Designing a minibinder against glutathione-specific gamma-glutamylcyclotransferase

A tyrosine sits on a short strand of this enzyme from a Gammaproteobacteria bacterium, where a 67-residue minibinder lays a strand of its own alongside. All structures and outcomes here come from computation, and none has been measured in a laboratory.

Target sequence: MSEIWVFGYGSIMWNPGFRYKKKETCFIKGWERRFWQESSDHRGTSSKPGRVATIIRKKNSRCWGIAYSVAKSDEKETFQRLDGRERNGYERTETIATSSLGYSFECVTYVAGPNNRYYSEEDSVHSIARQTARARGPSGANREYIMLIIRELRRLGVYERHTEAIWKNLKDRTES

Starting binder sequence: MNVEFGFDVSIDFGEDGDDDPQITVLVAVLKTKEQKKAAIAFLKAFLKELDEDEKEFVLSKIKELEA

Modelled complex:
Amino acid sequence: MSEIWVFGYGSIMWNPGFRYKKKETCFIKGWERRFWQESSDHRGTSSKPGRVATIIRKKNSRCWGIAYSVAKSDEKETFQRLDGRERNGYERTETIATSSLGYSFECVTYVAGPNNRYYSEEDSVHSIARQTARARGPSGANREYIMLIIRELRRLGVYERHTEAIWKNLKDRTES
Amino acid sequence: MNVEFGFDVSIDFGEDGDDDPQITVLVAVLKTKEQKKAAIAFLKAFLKELDEDEKEFVLSKIKELEA
Repeated sequence: MSEIWVFGYGSIMWNPGFRYKKKETCFIKGWERRFWQESSDHRGTSSKPGRVATIIRKKNSRCWGIAYSVAKSDEKETFQRLDGRERNGYERTETIATSSLGYSFECVTYVAGPNNRYYSEEDSVHSIARQTARARGPSGANREYIMLIIRELRRLGVYERHTEAIWKNLKDRTES
Repeated sequence: MNVEFGFDVSIDFGEDGDDDPQITVLVAVLKTKEQKKAAIAFLKAFLKELDEDEKEFVLSKIKELEA
């Protein structure tokens, strides 16, 4: 039976929220993780928005994450759940993942692009750390979200310098 | 500069322009004792080039490979 793959680079890595058969450590080439999607409904509020992950096109970059295989019979329910979960400017996108085992496969992921109201480019590690340190929403503190991404990536065997720099600047800050 | 031991282990020092600087150590795909020993030797050769947080990560992966 053929199957589809869903690639997670944020909270899907530890909480896919759908039924799956297998998971694979993998990367998608030509993409880079950035915390440029503001969150007012999970990791922040309207008055103190947080930041969650999206991915941007970046030649030669690899974005590591986890892909989950979904049975064809579960496809409709899975995408209904993901579309509801990945609202606020995330769009379904097809790309190619490369497994840590060396083989490649087509996958679906969700990308929050620059043409959405929650998109907020920020290159400053310091500014991102300050914003995430003071944000909290229904899913918990925004710093917890960043810590979970760090923990998942390190468990996969990946030290992502940009994300690690955010965490380093964030972990010593007080929530205010 | 990017230095690699196969696909499974790499250290990107962030000097190559377009690449997102990363260190990867894919412990699960290094299957034989010989592969693990060679990967450990490679990682140790670059430890002094890493900052303290990067060293901690790499040392923890070396420990996993030695188990």

That tyrosine is the target's Tyr159. The binder's third strand pairs with the backbone around it, while the binder's second helix lies against its ring. Each trial makes replacements in the binder and is compared with the working design, the best so far, which begins as the starting sequence.

Problem 1. What happens when Asp12 to Glu, in the second strand, is combined with Ile23 to Phe, in the third?

Solution. Predicted binding is greatly reduced, and the variant has no reliable placement. Asp12 had a hydrogen bond involving backbone with target Arg161, while Ile23 paired backbones with target Tyr159 and rested against it. An aromatic ring may fit poorly where a compact, strand-favoring side chain sat, but either replacement could be responsible.

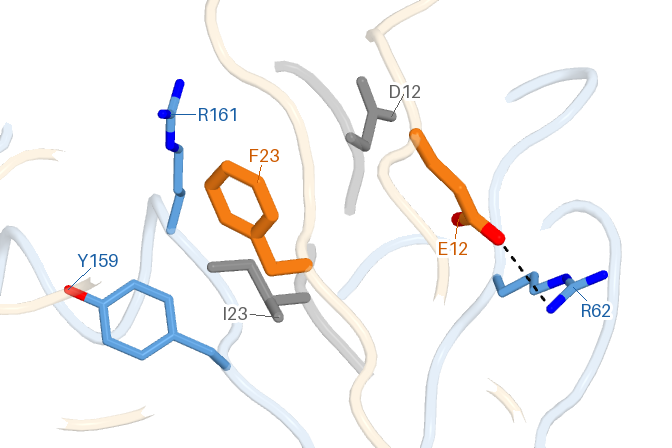
Ile23 to Phe and Asp12 to Glu near target Arg62, Tyr159 and Arg161, with old side chains gray, new ones orange and target residues blue. Here and below, any dashes link polar atoms that lie close in one sampled model; the text goes by what most predictions agree on, which may be fewer bonds.

Problem 2. How does Lys61 to Gln, in the second helix, fare alone?

Solution. It reduces predicted binding. Lysine donated a hydrogen bond to the backbone of target Arg154, whereas glutamine only grazes that residue and Gly157. The shorter, neutral side chain probably cannot hold the same bond, and added contact between binder Glu54 and target Arg161 does not compensate.

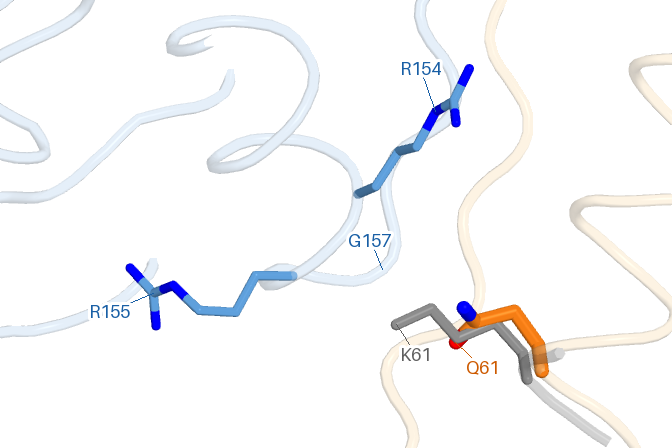
Lys61 to Gln beside target Arg154, Arg155 and Gly157.

Problem 3. Take Gln22 to Ile and Val25 to His in the third strand, with Leu26 to Ser just beyond. What follows?

Solution. Predicted binding is sharply reduced, leaving no dependable pose. Gln22 had hydrogen-bonded to target Trp64 and the Arg62 backbone, Val25 had paired with target Gly157, and Leu26 had leaned on target Trp64 and Ser100. Isoleucine lacks a hydrogen-bonding side chain and serine offers little nonpolar surface, so several losses may add up.

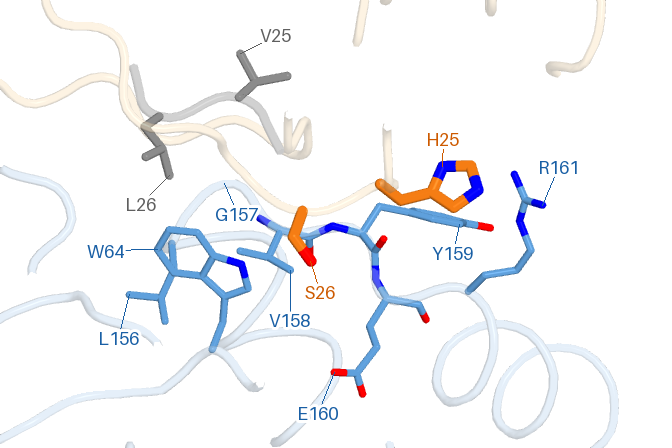
Leu26 to Ser and Val25 to His, overlaid on the earlier pose, with target Trp64 and Leu156 through Arg161.

Problem 4. What comes of Asp18 to Arg, in the loop before the third strand, together with Phe57 to Leu in the second helix?

Solution. The reduction in predicted binding is large, and the complex becomes uncertain. Asp18 only brushed target Lys58, but Phe57 covered target Arg154, Gly157, Val158 and Tyr159. Leucine may be too small for that patch, though putting arginine near a lysine could also hurt.

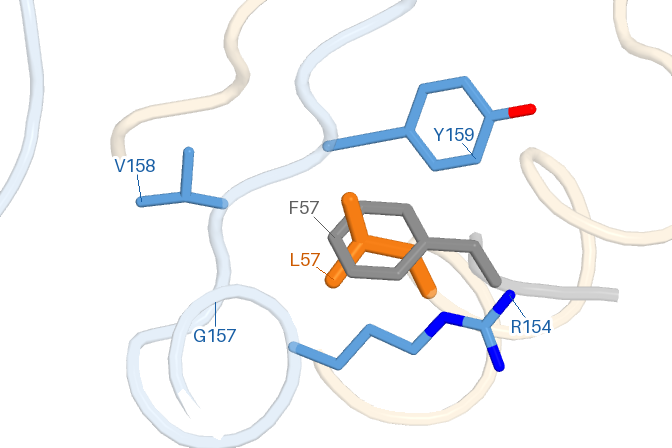
Phe57 to Leu against target Arg154, Gly157, Val158 and Tyr159.

Problem 5. Consider the loop replacements Asp8 to Asn and Asp20 to Tyr, plus Glu54 to Tyr in the second helix. Better or worse?

Solution. Predicted binding is much reduced, with no trustworthy pose. Asp8 scarcely reached target Ser100, and Asp20 lay near the like charges of target Glu32 and Glu160. Glu54 touched target Tyr159 and formed a salt bridge with Arg161. Losing that bridge, or adding bulky rings, may outweigh any relief of repulsion.

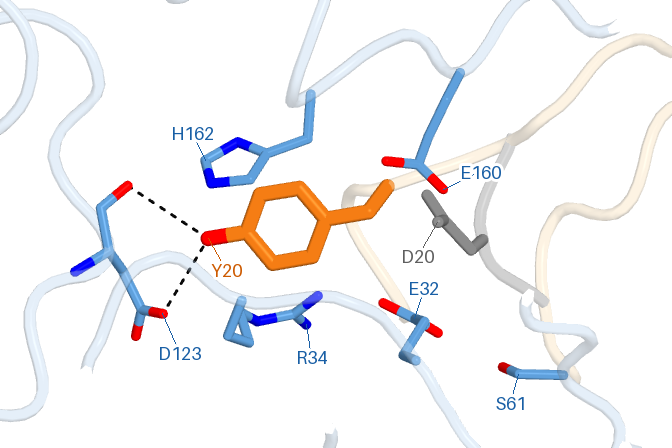
Asp20 to Tyr among target Glu32, Arg34, Glu160 and His162.

Problem 6. How does the binder respond to Asp18 to Tyr, Thr24 to Pro and Lys61 to Asn?

Solution. Predicted binding is heavily reduced, and no clear arrangement emerges. Asp18 had little contact, Thr24 sat against target Trp64, and Lys61 bonded to the target's Arg154 backbone. Proline tends to disrupt strands, and asparagine is shorter even than the glutamine of trial 2. Both are plausible causes.

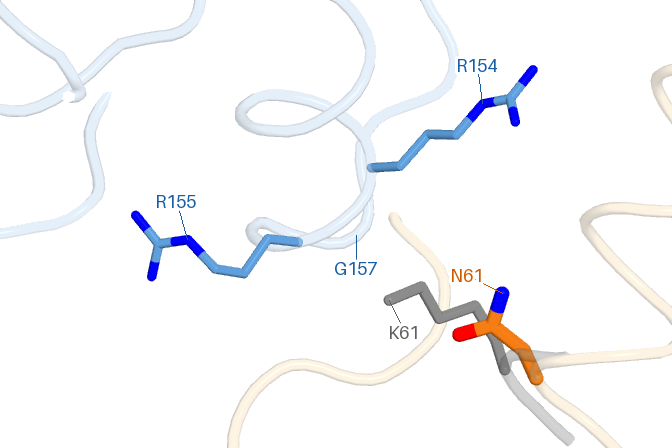
Lys61 to Asn near target Arg154, Arg155 and Gly157.

Problem 7. What about Phe7 to Leu, in a loop, with Asp53 to Gln and Phe57 to Met in the second helix?

Solution. Predicted binding is reduced by a wide margin, and the pose is in doubt. Phe7 had touched target Phe27 and Ser100, and Asp53 had a salt bridge with target Lys168. Glutamine gives up that charge, and flexible methionine may cover the target's Tyr159 patch less well than a flat ring. Their effects cannot be separated.

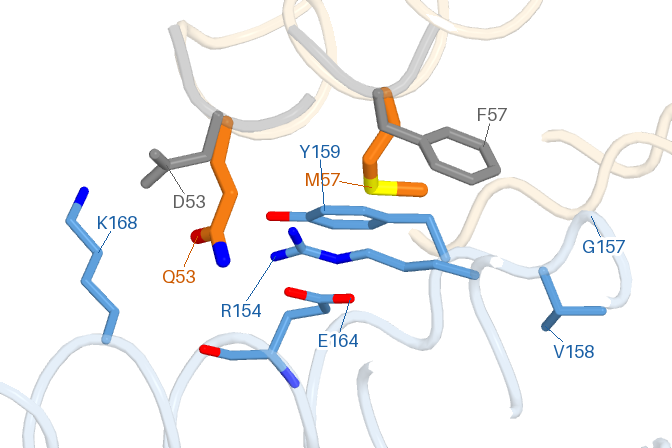
Phe57 to Met and Asp53 to Gln, overlaid on the earlier pose, near target Arg154, Tyr159 and Lys168.

Problem 8. What does Pro21 to Leu do at the entrance to the third strand?

Solution. Predicted binding is improved, and this becomes the working design. Leucine keeps proline's backbone pairing and contact with target Arg161, so the differences lie elsewhere. Binder Glu4 and Asp18 gain salt bridges with target Arg62 and Lys58 respectively, and Gln22 meets target Val158. Binder Asp20 moves away from target Glu160, while Phe57 loses touch with target Arg154. Removing proline's rigid ring may let the loop settle more comfortably.

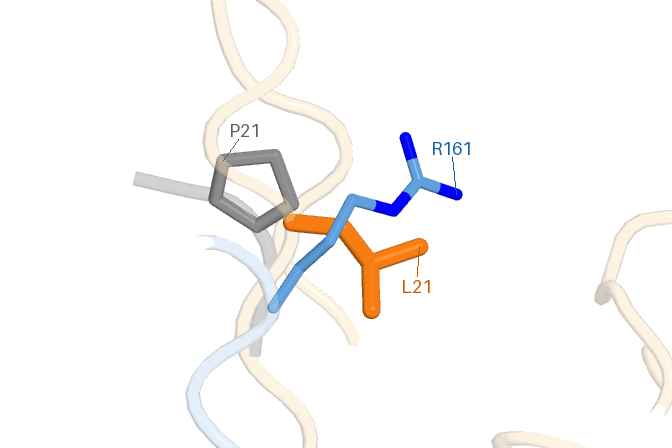
Pro21 to Leu beside target Arg161.

Problem 9. Two loop replacements come together, Phe7 to Pro and Val29 to Glu. What is the result?

Solution. The pair improves predicted binding and is carried forward. Phe7 lay against target Phe27 and Gly102, whereas proline has no lasting contact. Glu29 skims target Ser100 and Leu101, much as valine skimmed Ser100. Binder Asp53 gains contact with target Lys168, but Asp18 loses its bridge to target Lys58 and Thr24 a hydrogen bond to target Trp64. These contacts do not explain the gain.

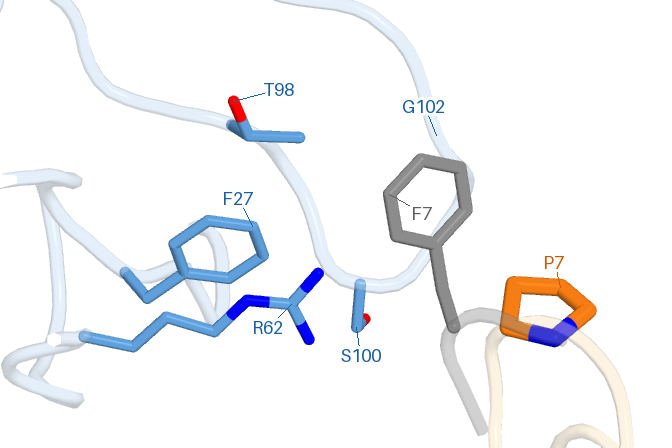
Phe7 to Pro near target Phe27, Ser100 and Gly102.

Problem 10. Where do Asp18 to Trp, Ile23 to Lys and Phe57 to Gln lead?

Solution. They greatly reduce predicted binding and leave the docking unresolved. In the working design Asp18 now has a salt bridge and a backbone hydrogen bond with target Arg161, while Ile23 and Phe57 both touch target Tyr159. Making both of the tyrosine's nonpolar neighbors polar is a likely cost, though tryptophan may contribute.

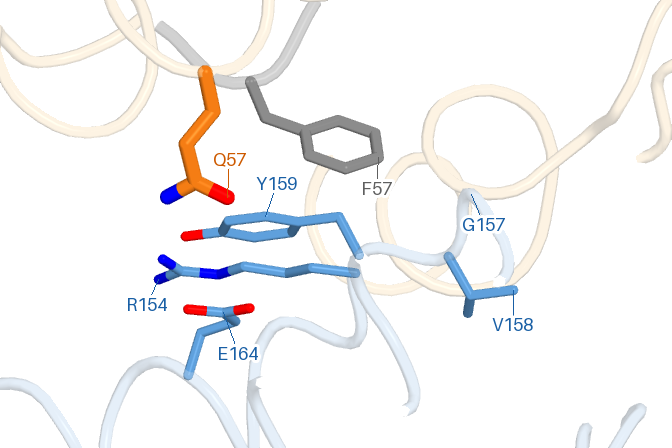
Phe57 to Gln, overlaid on the earlier pose, with target Arg154, Gly157, Val158 and Tyr159.

Problem 11. Does Asp18 to Glu make a difference?

Solution. Predicted binding is essentially unchanged, so aspartate stays. The longer acid trades the contacts with target Arg161 for a salt bridge with target Lys58. One positive partner seems about as good as the other.

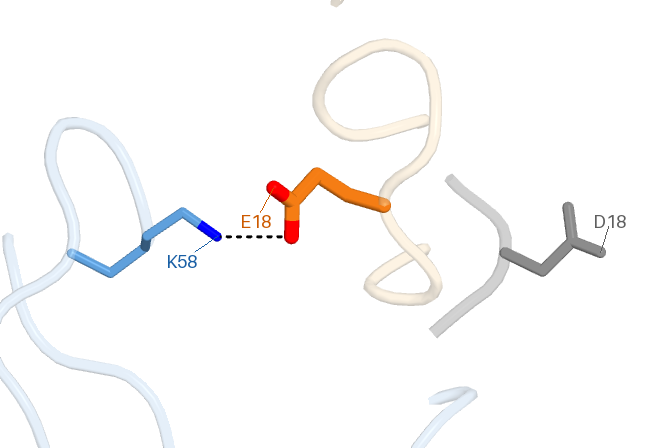
Asp18 to Glu near target Lys58, with the old binder overlaid on the new pose.

Problem 12. What is the effect of Asp19 to Trp, Ile23 to Leu and Glu29 to Leu?

Solution. Predicted binding is steeply reduced, without a credible pose. Asp19 only grazed target Arg161 and His162, and Glu29 was similarly peripheral, but Ile23 paired with target Tyr159. Leucine favors strands less than isoleucine does, which may matter here. So may the bulk of tryptophan in the loop.

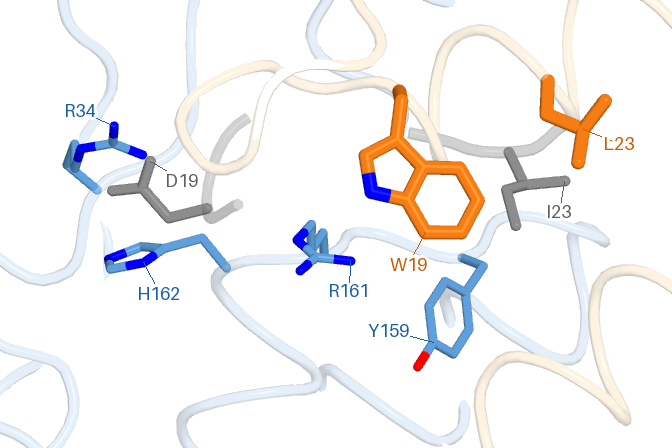
Ile23 to Leu and Asp19 to Trp near target Arg34, Tyr159, Arg161 and His162.

Problem 13. How does Leu26 to Phe fare, just past the third strand?

Solution. It leaves predicted binding about the same and is not kept. The ring retains leucine's contacts with target Trp64 and Ser100 and adds Leu156. Meanwhile binder Gln22 loses its hydrogen bond to target Trp64 and shifts from Val158 to Glu160. Gains and losses may cancel.

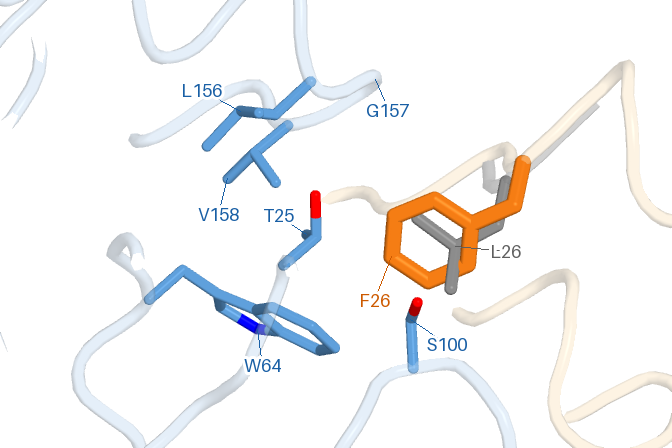
Leu26 to Phe among target Trp64, Ser100 and Leu156.

Problem 14. And Leu26 to Pro?

Solution. Here predicted binding is reduced. Proline gives up the contacts with target Trp64 and Ser100 and only brushes Leu156 and Gly157. Together with phenylalanine, this suggests the position needs a nonpolar side chain long enough to reach the tryptophan.

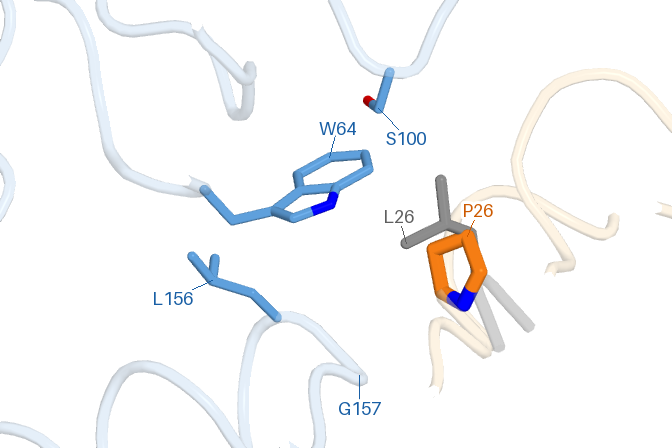
Leu26 to Pro near target Trp64, Ser100, Leu156 and Gly157.

Problem 15. What do Asp18 to Gly, Leu21 to Asp and Glu29 to Leu do together?

Solution. Predicted binding is severely reduced, and the binder's position is uncertain. Asp18 and Leu21 both engaged target Arg161, while Glu29 hardly met the target. Aspartate at 21 puts a charge near target Glu160 and may unsettle the backbone pairing, but this trial cannot single it out.

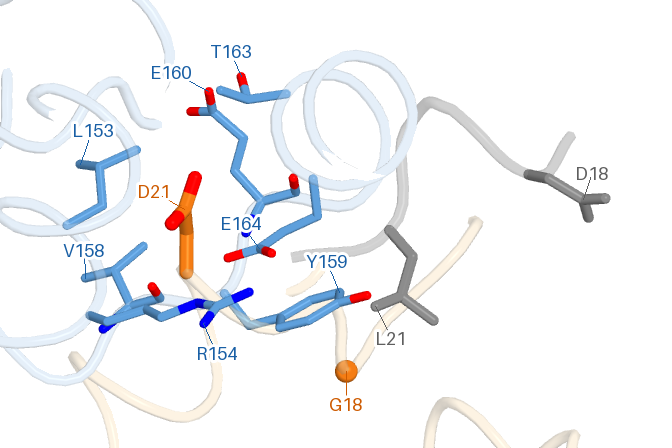
Leu21 to Asp and Asp18 to Gly, overlaid on the earlier pose, near target Val158, Tyr159, Glu160 and Glu164.

Problem 16. Three loop acids are replaced: Asp8 to Asn, Asp18 to Gly and Asp20 to Ser. What happens?

Solution. Predicted binding is improved, and all three enter the working design. Asn8 hydrogen-bonds to the backbone of target Ser100, which aspartate hardly reached. Gly18 forgoes the salt bridge with target Arg161 but keeps a backbone hydrogen bond. Asp20 had bridged to target Arg34 and Lys58 while sitting near the like charge of Glu32; serine hydrogen-bonds to all of them. A hydroxyl both donates and accepts, which probably suits this mixed patch. Binder Thr24 and Glu29 also gain hydrogen bonds, to target Trp64 and Ser100 respectively. The credit belongs to the set, though Asn8 and Gly18 were evidently not enough by themselves to doom trials 5 and 15.

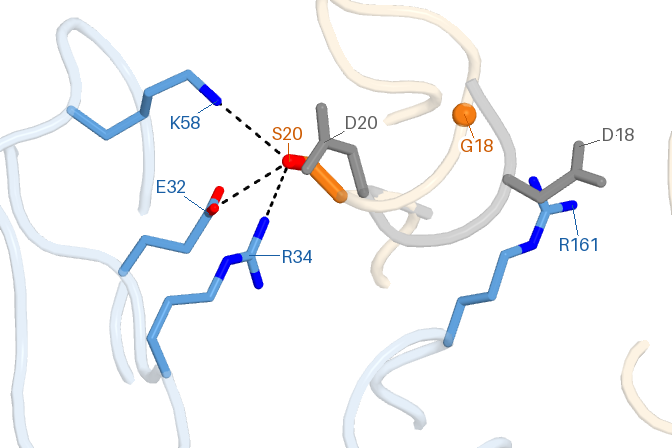
Asp20 to Ser and Asp18 to Gly with target Glu32, Arg34, Lys58 and Arg161.

Problem 17. What follows from Gln22 to Met, Leu26 to Asn and Glu29 to Leu?

Solution. These reduce predicted binding. Met22 lies against target Trp64, Val158 and Glu160 but lacks glutamine's hydrogen bonds to Trp64 and the Arg62 backbone. Asn26 loses leucine's contact with target Trp64. Leu29 touches target Ser100 and Leu101 without glutamate's hydrogen bond to Ser100. Any of these losses could contribute.

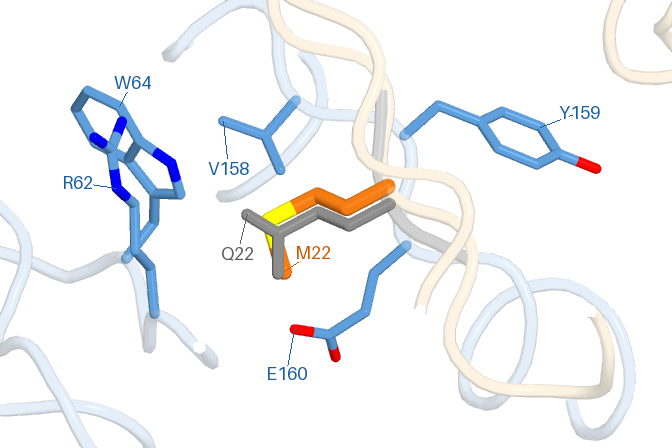
Gln22 to Met among target Arg62, Trp64, Val158, Tyr159 and Glu160.

The best design is that of trial 16, carrying Phe7 to Pro, Asp8 to Asn, Asp18 to Gly, Asp20 to Ser, Pro21 to Leu and Val29 to Glu. Its predicted binding is greatly improved over the start, and its interface is modelled with confidence.

Final binder sequence: MNVEFGPNVSIDFGEDGGDSLQITVLVAELKTKEQKKAAIAFLKAFLKELDEDEKEFVLSKIKELEA

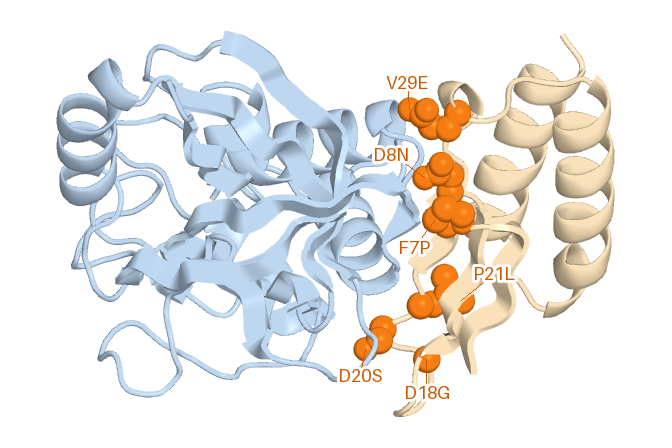
The final complex, with the target pale blue, the binder pale orange and side chains that differ from the start as orange spheres.

What, then, does this target want? The predictions favor a binder that pairs backbone with target Arg161, Tyr159 and Gly157 through positions 21, 23 and 25, with leucine preferred to proline at 21. Beside target Trp64, they favor hydrogen-bonding Gln22 and Thr24 and a sizeable nonpolar side chain, leucine or phenylalanine, at 26. They favor keeping Ile23 and Phe57 against target Tyr159, although these were only ever replaced in combinations.

Around that core, the favored design keeps long, positive Lys61 and sets acidic Glu4, Asp53 and Glu54 against target Arg62, Lys168 and Arg161 respectively. Its loops offer small, neutral, polar side chains at 8 and 20, with glycine accepted at 18. The predictions disfavor proline at 26 and glutamine at 61 and, less certainly, proline within the pairing strand, aspartate at 21, bulky residues at 18 through 20, and stripping the hydrogen bonds from position 22.